Student: The target is formate dehydrogenase from Pseudoteredinibacter isoporae: MNSQSLINMAKQIIANQAIADPREAADALVLHLKKFWAPQMRKELTEALEKNPDYSSDVLNHAIRDLQ

The starting nanobody, numbered sequentially, is: QVQLVESGGGSVQAGGSLRLSCAASGKTFNTFIYGWFRQAPGKEREGVAALNVGDGSTYYADSVKGRFTVSLDNAKNTVYLQMNSLKPEDTALYYCAALATVLDSSGKPVVQDYWGQGTQVTVSA

Structure prediction before any mutation:
């Protein structure tokens, strides 16, 4: 339940940024997550995507790598 | 151009309930996520709950699951946090936040954050 909600919220942020280049989109997402998501939320997102790679994307994969 | 004003904080004994309100005003039609955060003195800010406006899905921190409920009244542009079974550990300054799509000076869509000033919740044993 929380896992899918966090993934969907991250996807919604990506969609609203409307950035075509996937690397640029990932960089923008990372900046947003570091600014707005509390550390435990960022950790929960990363764990969720690692457990559910089918719900991930190139943008999300880049973003969670850079959150390290 | 979104303003957020929290209300409903106060003091309550453990086991009690409070409902926080976050009134959103301004250009709220592009808001797509609302969130509640809290921060106690000397601690890091903690995400408490969030709501995706589009699909209605919610997030809750493990520490509040089953006790807190986030909801949105679109007619009033008001987000609520119902807090039940309150514990002294819930004592904090609670902030409302919103994410909206806005246009920058070049007309490019960007995601902009908005924050309220916070409302104090104090739970005594």
């Amino acid at each position: 339940m929380n896992s899918q909600s966090l993934i969907n919220m991250a996807k919604q942020i990506i969609a609203n940024q409307a950035i075509a280049d996937p690397r640029e989109a990932a960089d923008a997402l990372v900046l947003h997550l570091k600014k707005f998501w509390a550390p435990q939320m960022r950790k929960e997102l990363t764990e969720a995507l690692e457990k559910n790679p089918d719900y991930s994307s190139d943008v999300l994969n880049h973003a969670i790598r850079d959150l390290q | 151009q979104v303003q957020l004003v929290e209300s409903g904080g106060g003091s309550v004994q453990a086991g009690g309930s409070l409902r926080l309100s976050c009134a959103a005003s301004g250009k709220t039609f592009n808001t797509f996520i609302y969130g509640w955060f809290r921060q106690a003195p000397g601690k890091e800010r903690e995400g408490v709950a969030a709501l995706n406006v589009g699909d209605g899905s919610t997030y809750y921190a493990d520490s509040v699951k089953g006790r807190f409920t986030v909801s949105l009244d679109n007619a009033k542009n008001t987000v609520y946090l119902q807090m039940n079974s309150l514990k002294p550990e819930d004592t904090a300054l609670y902030y409302c936040a919103a994410l909206a799509t806005v246009l920058d000076s070049s007309g490019k869509p960007v995601v902009q954050d908005y924050w309220g000033q916070g409302t104090q919740v104090t739970v005594s044993a």

Tutor: All structures and outcomes here are computed predictions, unverified by measurement.

Student: The first round pairs p.Asn30His with p.Phe32Leu in CDR1. Asn30 has no steady contact, while Phe32 lies against target Gln12, Ile13 and Asn16. Would binding be worse or better?

Tutor: Better, as predicted, so both carry forward. His30 makes no lasting contact, and Leu32 keeps only target Asn16. Binder Asp62 no longer sits near target Glu44, perhaps easing repulsion, but neither mutation can be credited alone.

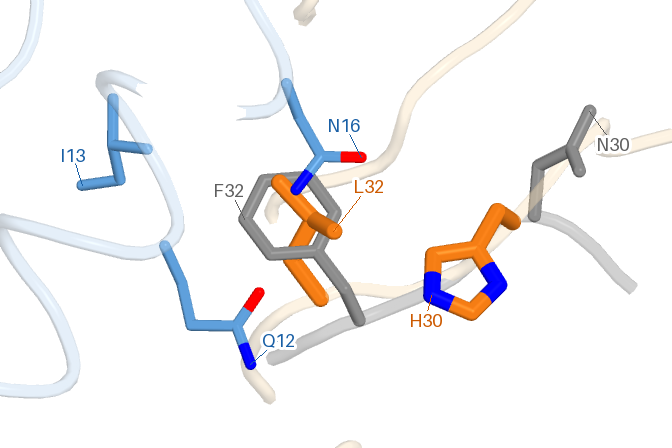
p.Phe32Leu and p.Asn30His, old side chains gray and new orange, with target Gln12, Ile13 and Asn16 in blue. These views use one predicted model apiece and draw its polar contacts as dashes; the text goes by what most predictions agree on, which may be fewer bonds.

Student: In CDR2, Asn52 rests on target Met9. Does p.Asn52Leu lose or gain affinity relative to the running best?

Tutor: It loses much of its predicted affinity and is dropped. No reliable pose emerges, so contacts cannot explain the loss in this background.

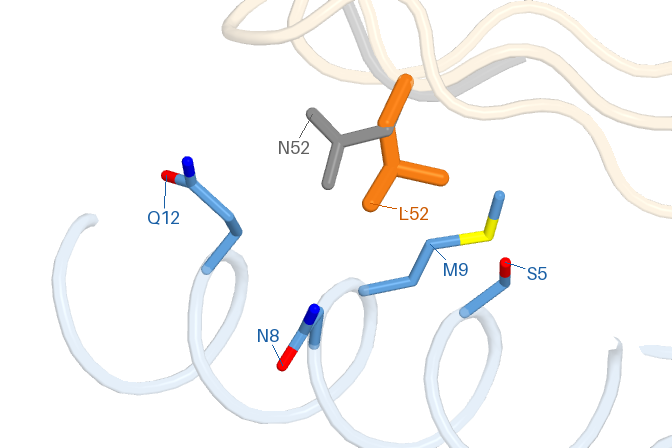
p.Asn52Leu, overlaid on the earlier pose, with target Asn8, Met9 and Gln12.

Student: CDR2's Tyr59 touches target Asn2, Leu6 and Met41 and hydrogen-bonds to target Glu44; CDR3's Leu99 meets target Ile13 and Phe36. With p.Tyr59Met and p.Leu99Met, does the nanobody bind more tightly?

Tutor: No, far less tightly in the model, which cannot place it confidently. Methionine lacks tyrosine's ring and hydroxyl, a plausible cost, though either mutation could be responsible.

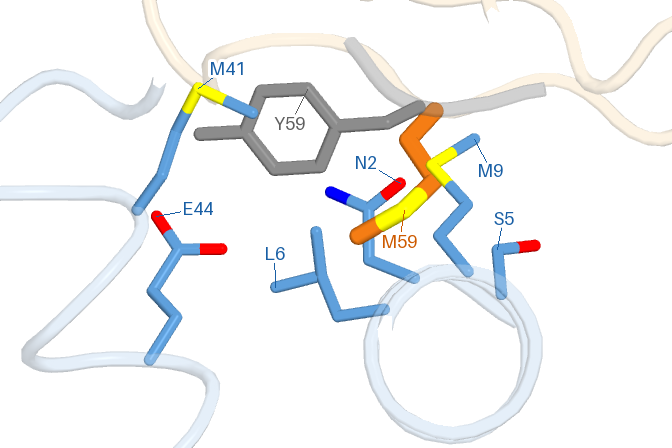
p.Tyr59Met, overlaid on the earlier pose, with target Asn2, Leu6, Met41 and Glu44.

Student: In CDR2, Leu51 grazes target Met9, and Ser57 grazes target Ser5 and Met9. What do p.Leu51Val and p.Ser57Thr do to binding?

Tutor: They sharply weaken predicted binding, leaving no dependable pose. Both add branching next to the backbone, which might distort the loop.

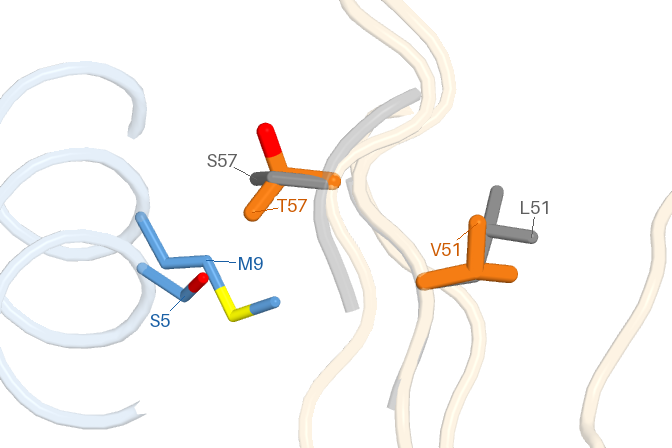
p.Ser57Thr and p.Leu51Val, overlaid on the earlier pose, with target Ser5 and Met9.

Student: In CDR3, Ala97 sits against target Phe36 and Thr101 brushes target Asn16. Do p.Ala97Lys and p.Thr101Glu undermine the running best?

Tutor: Yes, they severely undermine its predicted binding, so it stays unchanged. The pose is uncertain, but a long, charged lysine may fit poorly against an aromatic ring.

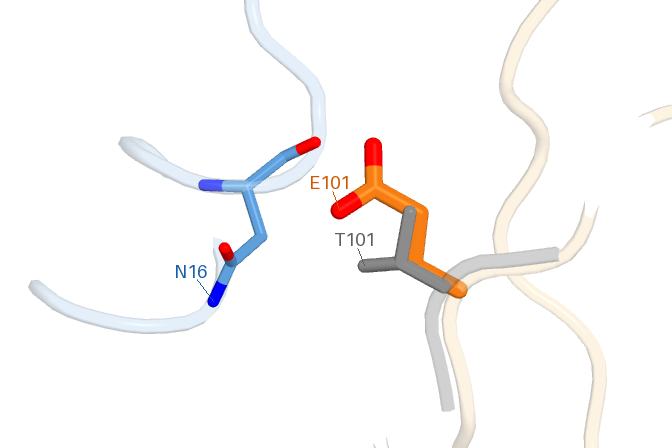
p.Thr101Glu with target Asn16.

Student: Binder Leu32 touches target Asn16, Asn52 touches target Met9, and CDR3's Asp113 forms a salt bridge with target Lys35. Would p.Leu32Phe, p.Asn52Leu and p.Asp113Val be a gain or a loss?

Tutor: A predicted gain, and all three are kept. Phe32 regains target Gln12 and Ile13, Leu52 spans target Asn8, Met9 and Gln12, and Val113 trades the salt bridge for target Phe36. Broader nonpolar contact probably helps. Leu52 fares badly when introduced alone, so its value seems to depend on its companions.

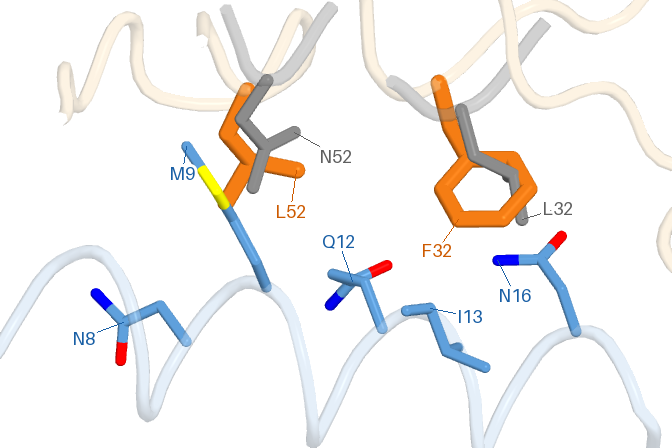
p.Asn52Leu and p.Leu32Phe with target Asn8, Met9, Gln12, Ile13 and Asn16.

Student: CDR1's Thr31 has no stable contact, and Leu99 now lies against target Ile13 and His32. Would p.Thr31Ile with p.Leu99Ser make binding worse or better?

Tutor: Better, by prediction, and both join the running best. Ile31 stays off the interface, while Ser99 hydrogen-bonds to target His32. A small polar partner may suit that histidine, although this round doesn't separate the mutations.

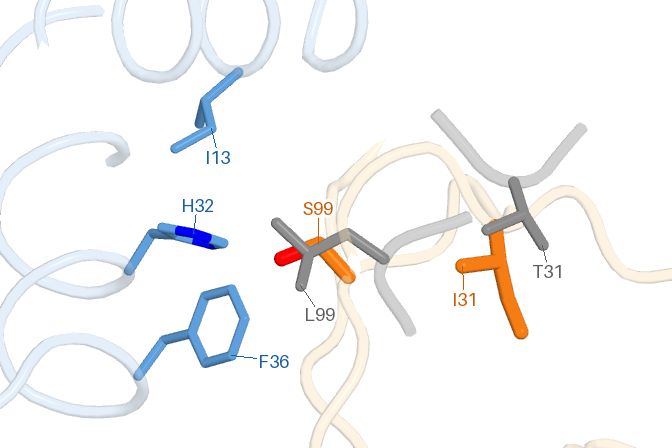
p.Leu99Ser and p.Thr31Ile with target Ile13, His32 and Phe36.

Student: Does p.Ser99Gly, replacing that partner of target His32, lose or gain affinity?

Tutor: It loses predicted affinity, so serine stays. Gly99 holds no steady contact, and binder Ile33 loses target Ile13. This suggests the hydroxyl matters, though glycine's flexibility could also hurt.

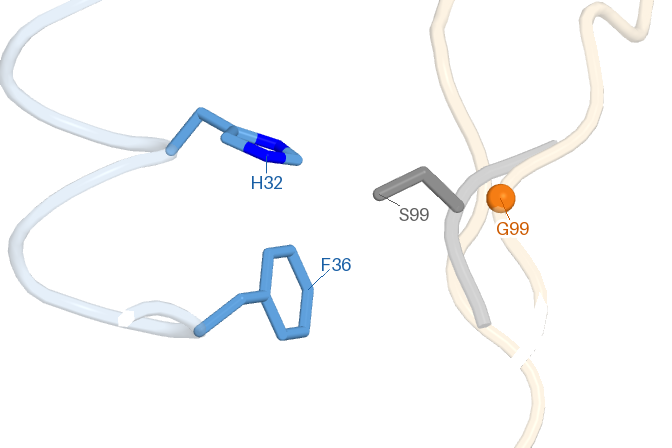
p.Ser99Gly with target His32 and Phe36.

Student: Leu51 skims target Met9, and CDR3's Val111 rests on target Asn16 and Gln17. Does the variant with p.Leu51Met and p.Val111Glu bind more tightly?

Tutor: No, less tightly as modelled. Met51 has no steady contact, while Glu111 hydrogen-bonds to target His32 and makes a backbone hydrogen bond with target Lys35. However, binder Phe32 leaves target Gln12 and Asn16, and Ile33 leaves target Met9. The new bonds apparently don't repay that rearrangement.

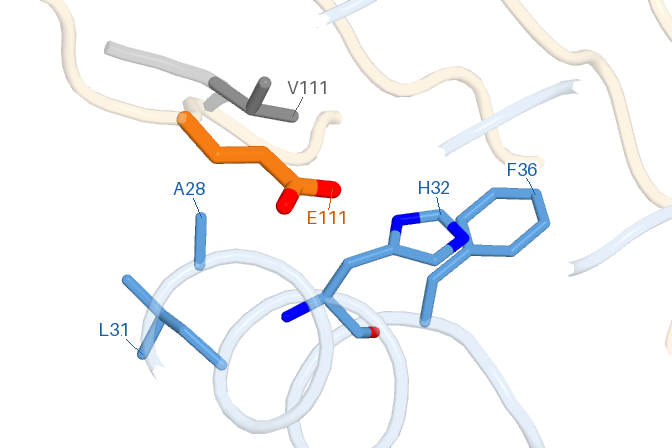
p.Val111Glu, with the old binder overlaid on the new pose, near target His32 and Phe36.

Student: Leu52 covers target Asn8, Met9 and Gln12. What does p.Leu52Phe do to binding?

Tutor: It greatly weakens computed binding. Phe52 meets target Met9, Gln12 and Ile13, while binder Phe32 loses target Gln12 and Ser57 loses target Ser5. The larger ring may displace its neighbours.

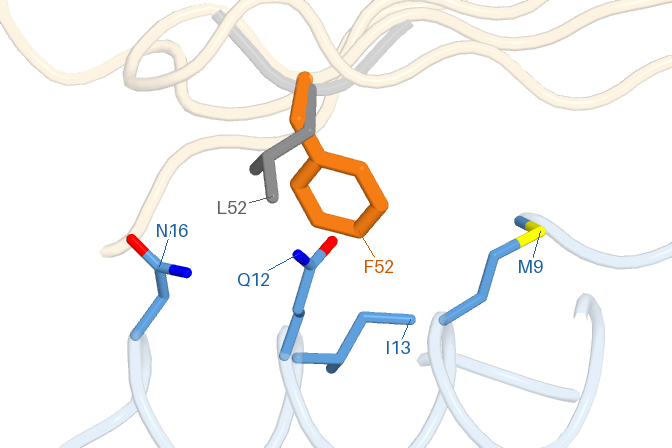
p.Leu52Phe, with the old binder overlaid on the new pose, near target Met9, Gln12 and Ile13.

Student: CDR1's Ile33 nestles among target Met9, Ile13 and Phe36. Does p.Ile33Trp undermine the running best?

Tutor: Yes, predicted binding falls steeply. Trp33 keeps target Met9 and reaches Trp37, but gives up Ile13 and Phe36. It is probably too bulky to sit where isoleucine does.

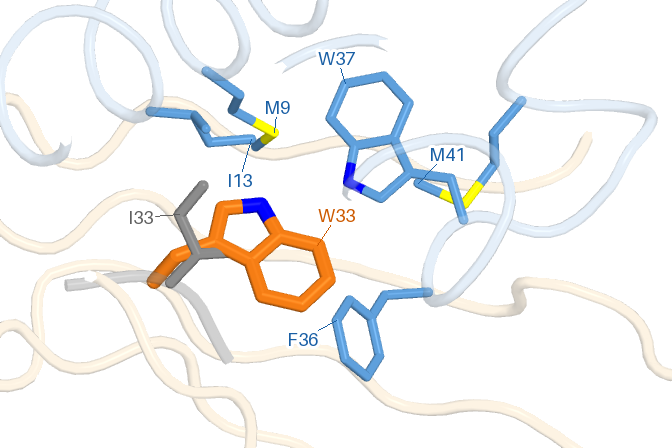
p.Ile33Trp with target Met9, Ile13, Phe36 and Trp37.

Student: Ile33 and Leu52 therefore remain, sharing target Met9. Would p.Ile33Leu with p.Leu52Trp be a gain or a loss?

Tutor: A large predicted loss, without a trustworthy pose. Tryptophan may crowd position 52, as phenylalanine seems to, but the altered branching at 33 could contribute.

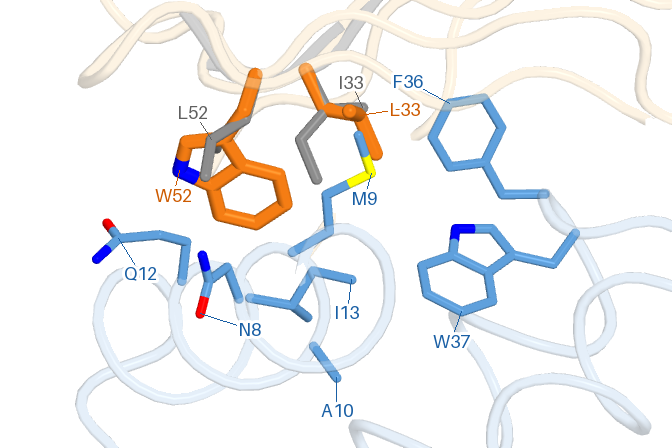
p.Leu52Trp and p.Ile33Leu, overlaid on the earlier pose, with target Met9, Gln12, Ile13 and Phe36.

Student: CDR2's Thr58 makes a backbone hydrogen bond to target Ser5. Would p.Thr58His make binding worse or better?

Tutor: Better in the prediction, and it carries forward. His58 keeps that bond, and binder Ser57 gains one to target Asn8. The benefit may be indirect, through how the loop sits.

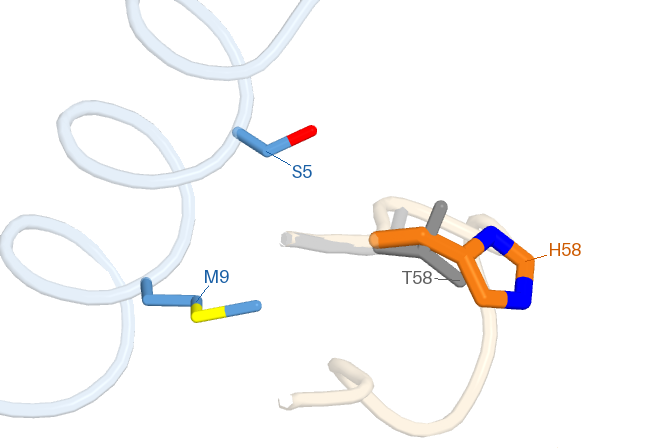
p.Thr58His with target Ser5 and Met9.

Student: CDR1's Gly35 only just reaches target Phe36, as Leu51 does target Met9. Do p.Gly35Asp and p.Leu51Phe lose or gain affinity?

Tutor: They lose predicted affinity heavily. Asp35 grazes target Met41 and Phe51 grazes target Met9, while binder Ile33 and Phe37 both lose target Phe36. A charge may disrupt this nonpolar patch, though its effect isn't isolated.

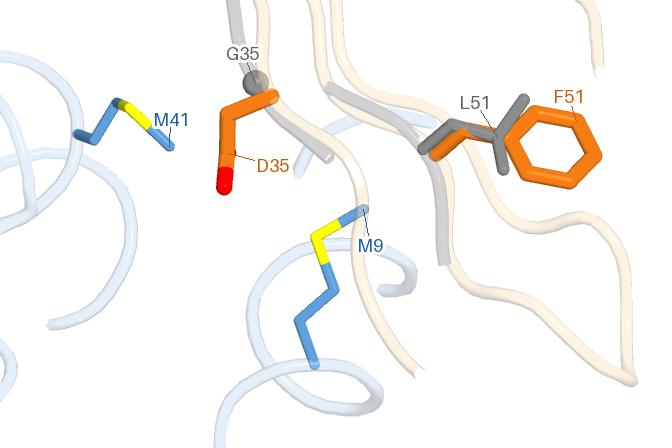
p.Gly35Asp and p.Leu51Phe with target Met9 and Met41.

Student: Gly35 borders target Phe36, Leu52 covers target Asn8, Met9 and Gln12, and Tyr59 bonds to target Glu44. Do p.Gly35Asp, p.Leu52Glu and p.Tyr59Glu give tighter binding?

Tutor: No, far weaker binding is expected, and no convincing pose appears. Three carboxylates would likely be costly to bury, and Glu59 might repel target Glu44.

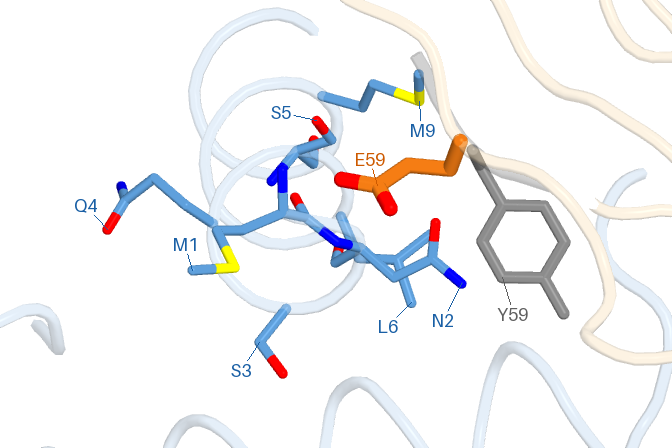
p.Tyr59Glu, overlaid on the earlier pose, with target Asn2, Ser5, Leu6 and Met9.

Student: Starting from those same Gly35 and Leu52 contacts, what do p.Gly35Asp and p.Leu52Gly do?

Tutor: They weaken modelled binding drastically. Asp35 merely brushes target Met41, Gly52 scarcely reaches target Met9, and binder Ile33 and Phe37 again lose target Phe36. That repetition casts suspicion on Asp35, while removing leucine's packing probably adds to the damage.

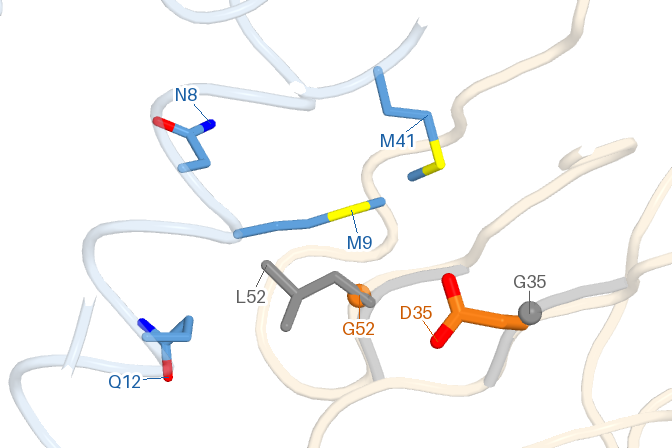
p.Leu52Gly and p.Gly35Asp with target Asn8, Met9, Gln12 and Met41.

Student: Which design is best overall?

Tutor: The one carrying p.Asn30His, p.Thr31Ile, p.Asn52Leu, p.Thr58His, p.Leu99Ser and p.Asp113Val, with Phe32 restored. It has a confidently modelled interface and is predicted to bind far better than the start: QVQLVESGGGSVQAGGSLRLSCAASGKTFHIFIYGWFRQAPGKEREGVAALLVGDGSHYYADSVKGRFTVSLDNAKNTVYLQMNSLKPEDTALYYCAASATVLDSSGKPVVQVYWGQGTQVTVSA

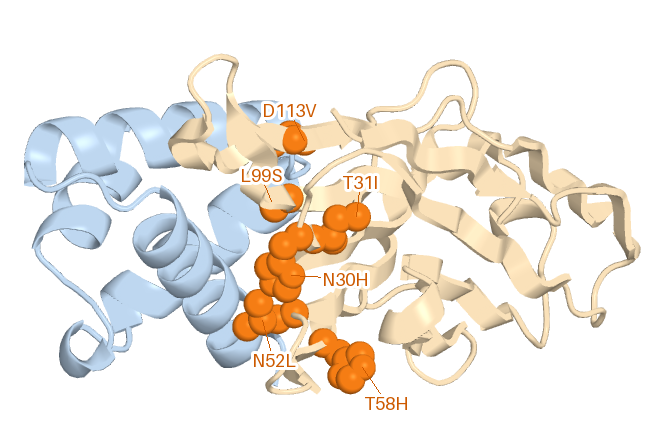
The whole final complex, target pale blue and binder pale orange, with side chains that differ from the start as orange spheres.

Student: What does this target want from a binder?

Tutor: The predictions favor closely fitted nonpolar contact with its helices, around target Met9, Ile13 and Phe36. On the binder, that means aromatic Phe32 alongside medium-sized aliphatic Ile33 and Leu52, with Phe37, Ala97, Val113 and Trp115 surrounding target Phe36, and Val111 against target Asn16 and Gln17.

They also favor keeping particular hydrogen bonds: Tyr59's hydroxyl to target Glu44, Ser99's to target His32, Ser57's to target Asn8, and His58's backbone to target Ser5.

They disfavor large rings at binder positions 33 and 52, and glycine at 99. New charges at 35, 52, 59, 97, 101 or 111, and replacements of Leu51, also look risky, although each appears only alongside other mutations.